Binder design review: LpdD-like chaperone-like domain-containing protein

The target is an LpdD-like chaperone-like domain-containing protein from Propionispora, possibly a single domain of it.

Target sequence: MKTIELTKGSGRTKVTLICDRMGTGLVVRIFNEAEHIGAVAVGEYDHAHERASCSLINRLGHKDDVIALPVAHRIARKTKNPVCVIAGVHLDNITPSEISVLTYGYEKLVDEMLGMLEAGVI

Starting binder sequence: QYQVRLDFRHYDYDDDDYIDLILIFSDLNFKNEEEALEFVREETREIRRVFREFRRRRRRRRRRRR

Here is the predicted structure of the unmutated complex.
Amino acid sequence: MKTIELTKGSGRTKVTLICDRMGTGLVVRIFNEAEHIGAVAVGEYDHAHERASCSLINRLGHKDDVIALPVAHRIARKTKNPVCVIAGVHLDNITPSEISVLTYGYEKLVDEMLGMLEAGVI
Amino acid sequence: QYQVRLDFRHYDYDDDDYIDLILIFSDLNFKNEEEALEFVREETREIRRVFREFRRRRRRRRRRRR
Repeated sequence: MKTIELTKGSGRTKVTLICDRMGTGLVVRIFNEAEHIGAVAVGEYDHAHERASCSLINRLGHKDDVIALPVAHRIARKTKNPVCVIAGVHLDNITPSEISVLTYGYEKLVDEMLGMLEAGVI
Repeated sequence: QYQVRLDFRHYDYDDDDYIDLILIFSDLNFKNEEEALEFVREETREIRRVFREFRRRRRRRRRRRR
């Protein structure tokens, strides 16, 4: 069994992605130092209609669906397999600049993870 | 049974920063230490190959956008 952990950034905008296989699918966690379960999105690929679709569970008081839903959709679309994305990112008094850096960070980690999948690393 | 942890640091030239990679392999079975070391060498070589491919793909994308 192989687990991949990717980390980017430093200080307040440090973000981590962990990816595990589950059958043909993936379980992906995206979080910062305030690690928690904020939102869960399950993406799947509809081969008959050639599109991804997602289901979302968002916990009360959390807005991690901004991360979980688009990431789940993207991974399901790219891999054509099911994915479960669990997002838990929180920063007190976050600034627009910090939002941009965090967003770039976890999007880059998803890119790197997908590249490793294509290369057969995972 | 064995667990192997490989740690890598990958430089991202797009934003002049690093991405840290940790690979964890669980439930491994080796006959002896030599077999375990060969596994580590082979996996390390494969990861370095993947990082070289990522650099090559990034250079090709930048040229196309110009």

All structures and binding effects described here are computed, and none is measured.

1. The first variant puts leucine in place of Ser26, a binder strand residue whose backbone hydrogen-bonds to that of target Met1. It is predicted to bind far worse than the start, which remains the working design. No reliable complex emerges, so the cause is unclear.

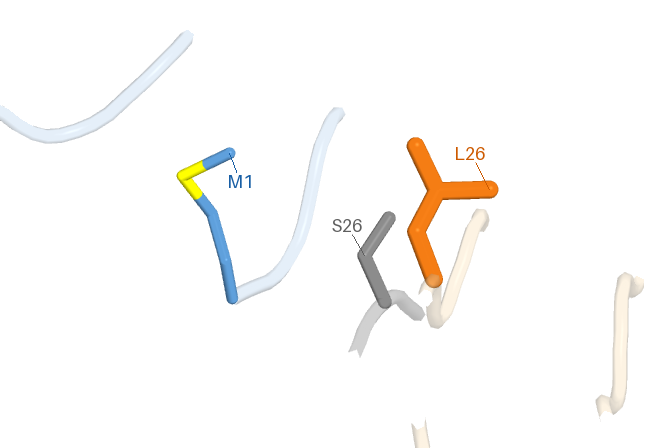
Leucine (orange) in place of Ser26 (gray), overlaid on the earlier pose, with target Met1 (blue). These views use one predicted model apiece and draw its polar contacts as dashes; the text follows the consensus of the predictions, so the two can differ.

2. Tryptophan goes in place of binder Leu23, which rests against target Ile4 from the same strand. Computed binding goes down sharply. The binder cannot be placed with confidence, but the indole may be too bulky here.

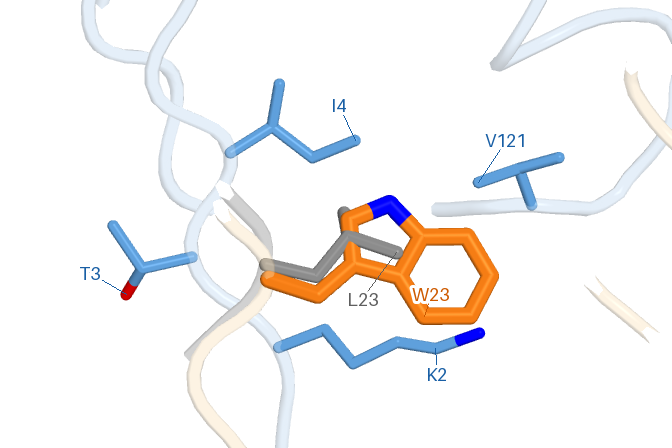
Tryptophan in place of Leu23, with target Lys2, Thr3, Ile4 and Val121.

3. The binder takes tyrosine in place of Leu23 and glutamate in place of Phe25, which lie against target Ile4 and Lys2 respectively. Predicted binding is reduced. The pose is uncertain, and either exchange of a nonpolar side chain could be responsible.

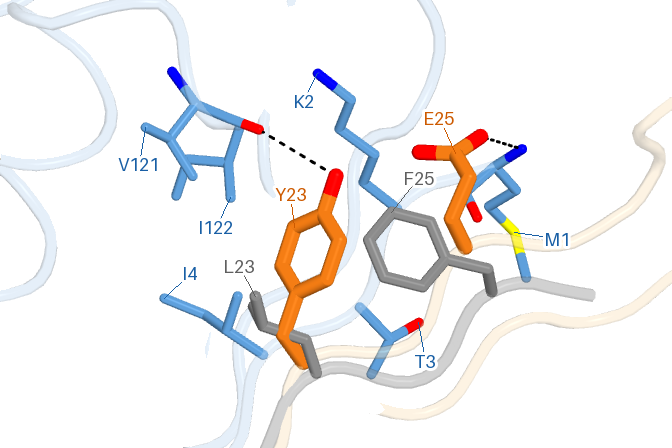
Tyrosine in place of Leu23 and glutamate in place of Phe25, with target Lys2, Ile4 and Val121.

4. Alanine in place of binder Leu23 shortens the side chain that meets target Ile4. The predicted loss is large, with no dependable pose. Since tryptophan also fares poorly, this position probably needs something close to leucine in size and shape.

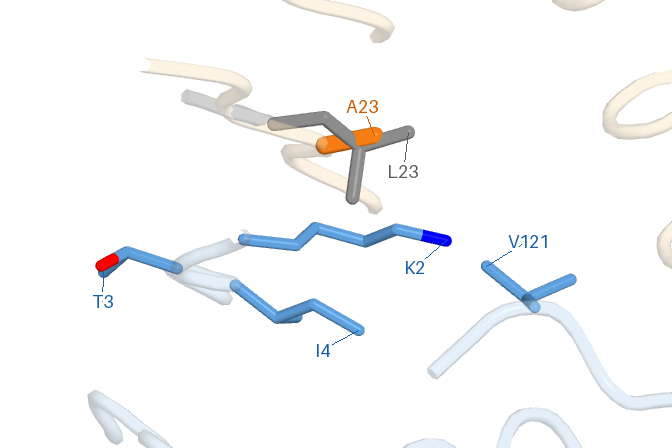
Alanine in place of Leu23, overlaid on the earlier pose, with target Ile4 and Val121.

5. This variant has tryptophan in place of Asp12, which forms salt bridges from the binder's first strand to target Lys8 and Lys108, and tyrosine in place of Leu23, beside target Ile4. It is predicted to bind far worse. Its placement is unresolved, though removing an acid between lysines may add to a poor fit at position 23.

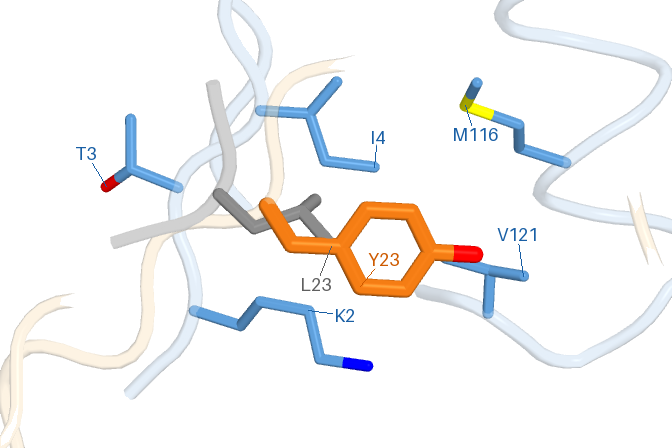
Tyrosine in place of Leu23, overlaid on the earlier pose, with target Ile4, Met116 and Val121.

6. The binder's second strand receives methionine in place of Asp17 and valine in place of Ile19. The aspartate grazes target Lys8 and Gly9, while the isoleucine nestles among target Leu6, Lys8, Lys108, Leu109 and Glu112. Computed binding drops steeply. Without a trustworthy pose, lost charge and lost packing both remain possible causes.

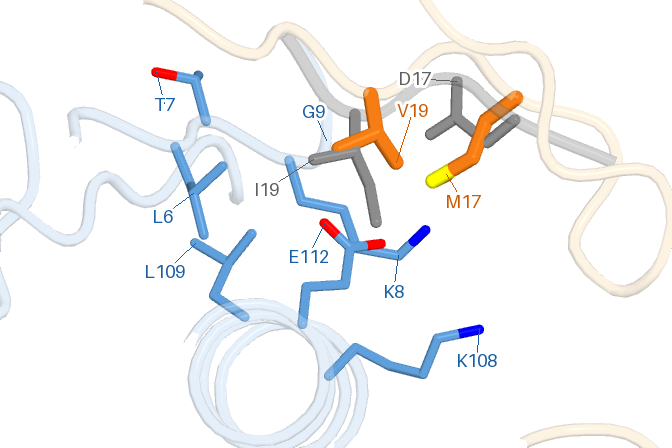
Methionine in place of Asp17 and valine in place of Ile19, with target Leu6, Lys8, Lys108 and Glu112.

7. Tyrosine in place of binder Ile24, whose backbone pairs with target Thr3, comes with phenylalanine in place of Ile47, a binder helix residue touching target Val121. The result is a predicted loss. Either ring might crowd its surroundings, but the modelled complex is too uncertain to tell.

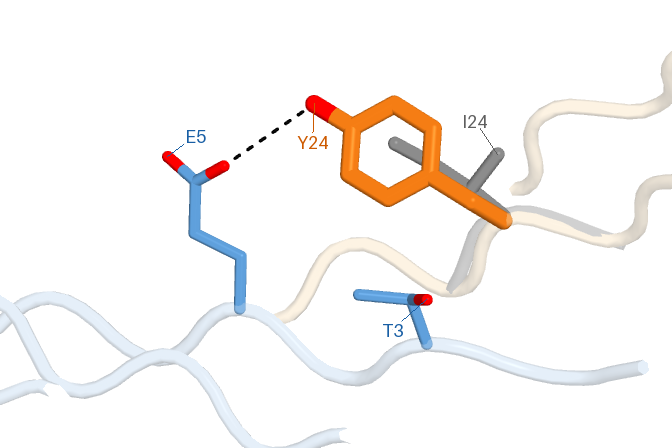
Tyrosine in place of Ile24, with target Thr3 and Glu5.

8. Serine goes in place of binder Tyr18, which skims target Thr7, Lys8 and Gly9, and tyrosine in place of binder Phe25, which leans on target Lys2. Predicted binding is greatly reduced. No settled pose is available to explain this or to separate the mutations.

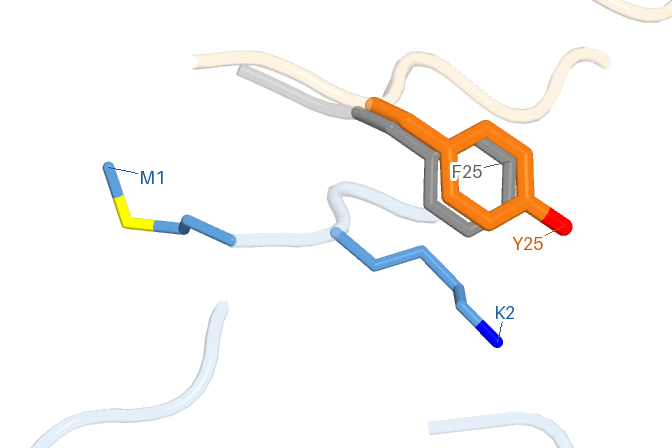
Tyrosine in place of Phe25, with target Met1 and Lys2.

9. On the binder's first strand, tyrosine goes in place of His10, which only brushes target Glu112. The variant is predicted to bind better and becomes the working design. Tyr10 hydrogen-bonds to target Glu112 and lies against both it and target Met116, although binder Ile19 loses contact with target Leu6 and Leu109. Tyrosine probably suits this mixed patch by offering a hydroxyl to the acid and a ring to the methionine.

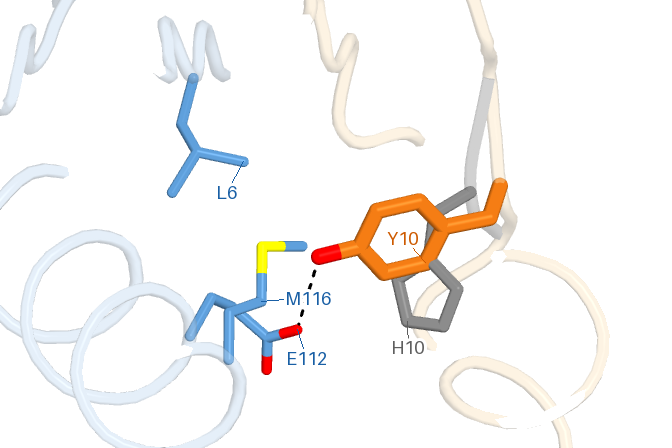
Tyrosine in place of His10, with target Leu6, Glu112 and Met116.

10. Glutamate in place of binder Tyr18 changes a strand residue at the fringe of target Thr7, Lys8 and Gly9. Computed binding goes down. Glu18 hardly reaches the target, and binder Ile47 loses its contact with target Val121. The effect may be indirect, since tyrosine generally favors a strand more than glutamate does.

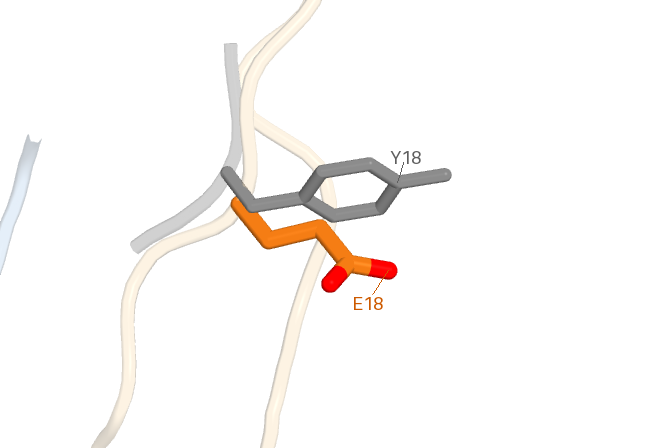
Glutamate in place of Tyr18, with no target residue near enough to draw.

11. The binder takes threonine in place of Ile22, which meets target Glu5 through backbone pairing and packing, and tyrosine in place of Val50, which touches target Ala119 and Val121 from the helix. Predicted binding is improved, and both mutations join the working design. Thr22 keeps only the backbone pairing, while Tyr50 retains the valine's partners and adds target Gly115 and Met116. Binder Leu23 and Phe54 give up target Val121 and Gly115 respectively. Broader coverage of the target helix is a plausible reason, though neither mutation is tested alone.

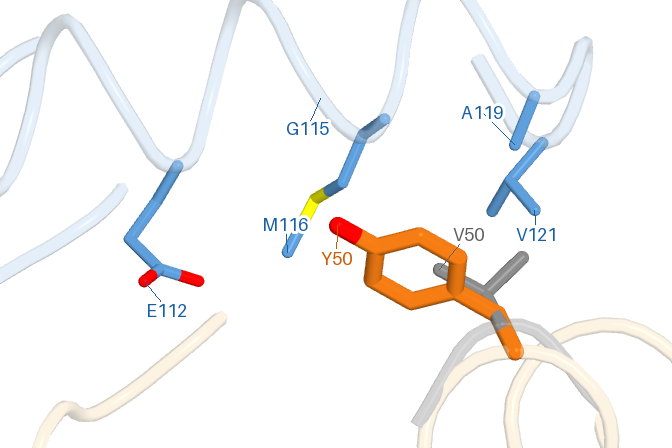
Tyrosine in place of Val50, with target Gly115, Met116, Ala119 and Val121.

12. Threonine goes in place of both Asp15 and Asp20 in the binder. Asp15, in a loop, forms a salt bridge with target Lys8 and touches target Tyr104, while Asp20 pairs with the backbone of target Thr7. Predicted binding is essentially unchanged, and neither mutation is kept. Thr15 hydrogen-bonds to and rests against target Lys8, and Thr20 preserves the pairing. Binder Asp12 loses its bridge to that lysine and nears target Glu112, so the new contacts may simply offset the losses.

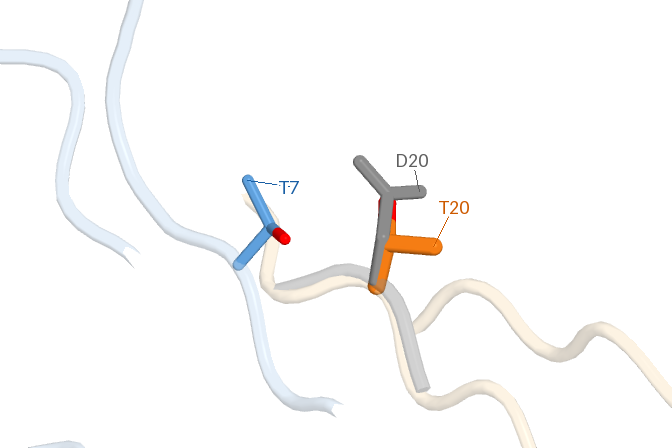
Threonine in place of Asp20, with target Thr7.

13. Proline in place of Asp20 and lysine in place of Thr22 alter binder residues paired with the backbones of target Thr7 and Glu5. A large predicted loss follows. Both positions retain backbone hydrogen bonding, and Lys22 even gains a salt bridge to target Glu5, though binder Ile19 leaves target Lys8. Proline has no amide hydrogen and may strain the strand, but its effect is not isolated.

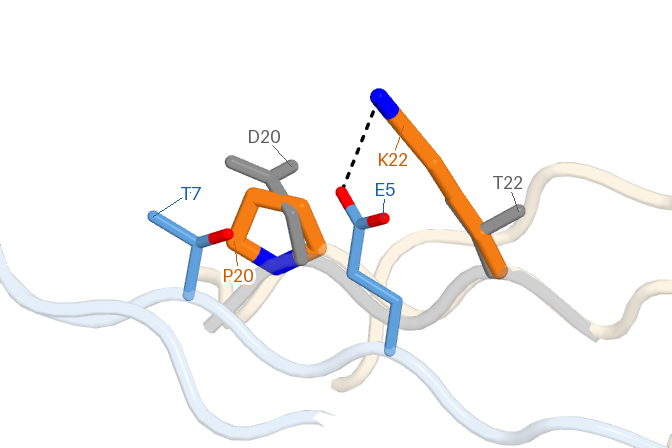
Proline in place of Asp20 and lysine in place of Thr22, with target Glu5 and Thr7.

14. Glutamate in place of binder Asp17 lengthens an acid in marginal contact with target Lys8 and Gly9. Computed binding stays about level, and the working design stands. Glu17 forms a salt bridge with that lysine and a hydrogen bond to the glycine's backbone, while binder Phe54 loses contact with target Glu112. The new polar bonds may do little more than replace bonds to water.

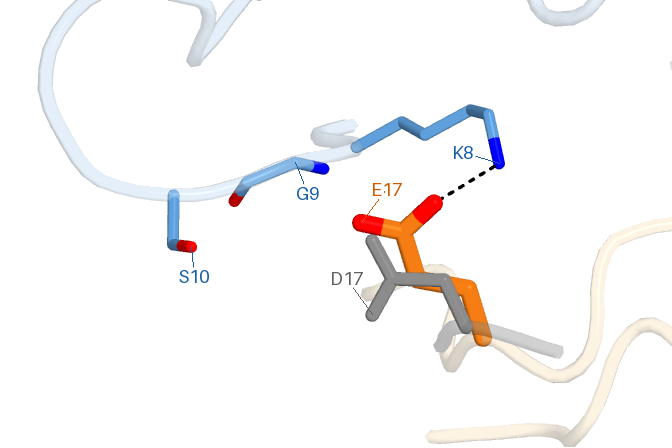
Glutamate in place of Asp17, with target Lys8, Gly9 and Ser10.

15. Tyrosine goes in place of binder Ile19, which now sits against target Lys8, Lys108 and Glu112. This variant is predicted to bind far worse. Tyr19 contacts target Lys8 and Leu109 and hydrogen-bonds to target Lys108. However, binder Tyr10 loses its hold on target Glu112, which bonds to binder Tyr50 instead, and binder Asp12 loses its bridge to target Lys8. The larger ring seems to gain its contacts at its neighbors' expense.

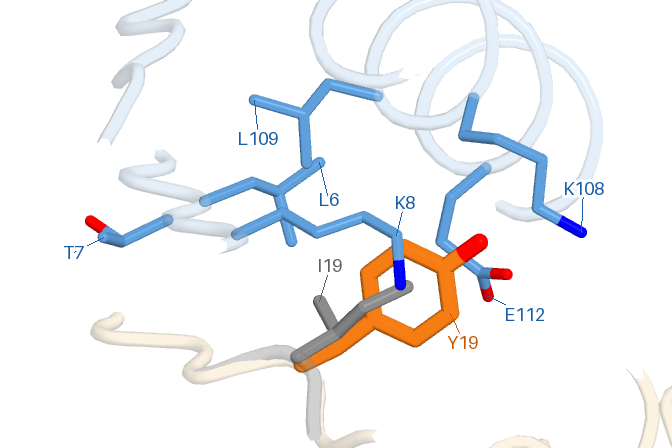
Tyrosine in place of Ile19, with target Lys8, Lys108, Leu109 and Glu112.

16. Glutamate in place of binder Asp17, at the edge of target Lys8 and Gly9, is combined with leucine in place of Phe54, a binder helix residue lying against target Glu112. Computed binding goes up, and both mutations enter the working design. Glu17 again bonds to target Lys8 and Gly9, while Leu54 scarcely reaches Glu112. Binder Asp15 gains a hydrogen bond to target Tyr104, but binder Asp12 and Ile19 lose some lysine contacts. Because Glu17 alone is neutral, the leucine appears to matter, by itself or in combination, for reasons the contacts do not reveal.

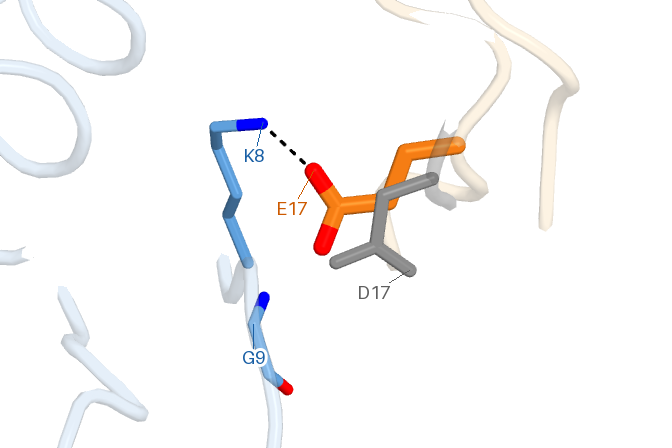
Glutamate in place of Asp17, with target Lys8 and Gly9.

17. The binder receives glutamate in place of Tyr18, now without a consistent target contact, and arginine in place of Glu46, a helix residue just brushing target Val121. Predicted binding is reduced. Arg46 hydrogen-bonds to the backbone of target Gly120 and Val121 but brings its positive charge near target Lys2, and Glu18 only grazes target Thr7. Repulsion may contribute, although Glu18, unfavorable alone in variant 10, could account for the loss.

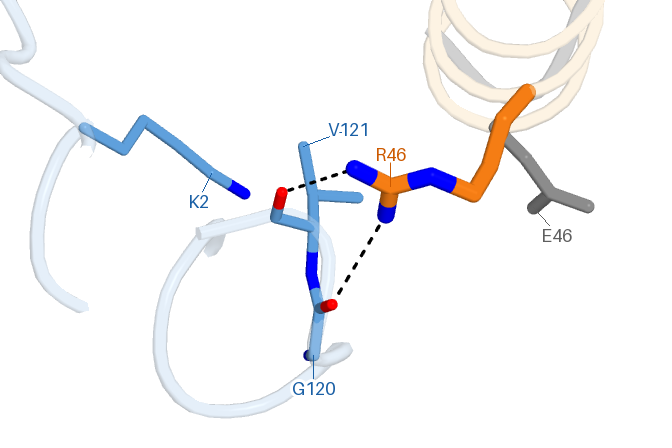
Arginine in place of Glu46, with target Lys2, Gly120 and Val121.

18. Threonine in place of binder Asp20, the backbone partner of target Thr7, accompanies glutamate in place of Arg58, which bridges from the binder helix to target Glu112 while lying near target Lys108. The variant is predicted to bind worse. Thr20 keeps the pairing, but Glu58 finds no lasting partner, and binder Asp15 leaves target Tyr104. Losing the arginine's salt bridge is the likelier cause, since Thr20 also appears in the neutral variant 12, but neither mutation is isolated.

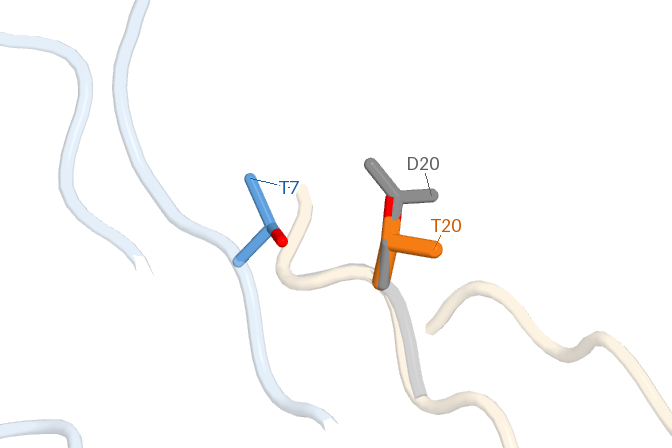
Threonine in place of Asp20, with target Thr7.

The best design overall is variant 16, which carries Tyr10, Glu17, Thr22, Tyr50 and Leu54. It is predicted to bind far better than the start, with a confidently modelled interface.

Final binder sequence: QYQVRLDFRYYDYDDDEYIDLTLIFSDLNFKNEEEALEFVREETREIRRYFRELRRRRRRRRRRRR

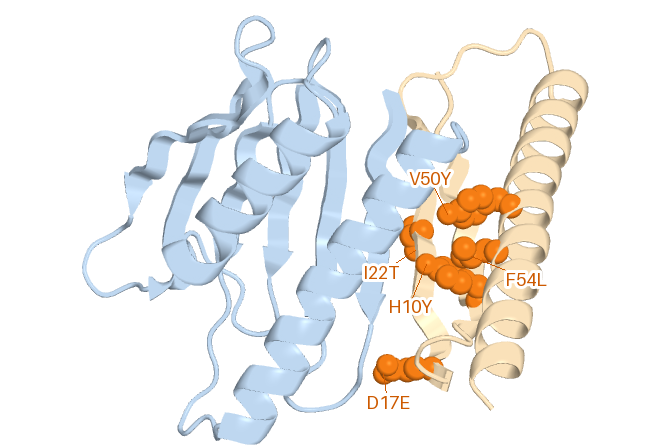
The final complex, with the target pale blue, the binder pale orange and side chains that differ from the start as orange spheres.

The predictions favor a binder strand that pairs through its backbone at positions 20, 22, 24 and 26 with target Thr7, Glu5, Thr3 and Met1. Between these, the nonpolar binder residues Leu21, Leu23 and Phe25 cover target Leu6, Ile4 and Lys2. Against the target helix, the clearest predicted gain comes from tyrosine at binder position 10, which serves both Glu112 and Met116. Binder Tyr50, adopted together with Thr22, extends that cover to target Ala119 and, alongside binder Ile47, to target Val121. The favored design also sets acids at binder positions 12, 14, 15 and 17 around target Lys8 and Lys108, keeps Arg58 opposite target Glu112, and has leucine at position 54.

The predictions argue against much larger or smaller side chains at binder position 23, tyrosine in place of Ile19, glutamate at 18 and leucine at 26. Proline in the pairing strand and charge reversal at 58 also look unfavorable, though that evidence comes from double mutations. Added contacts alone do not ensure better predicted binding, particularly when they displace existing ones.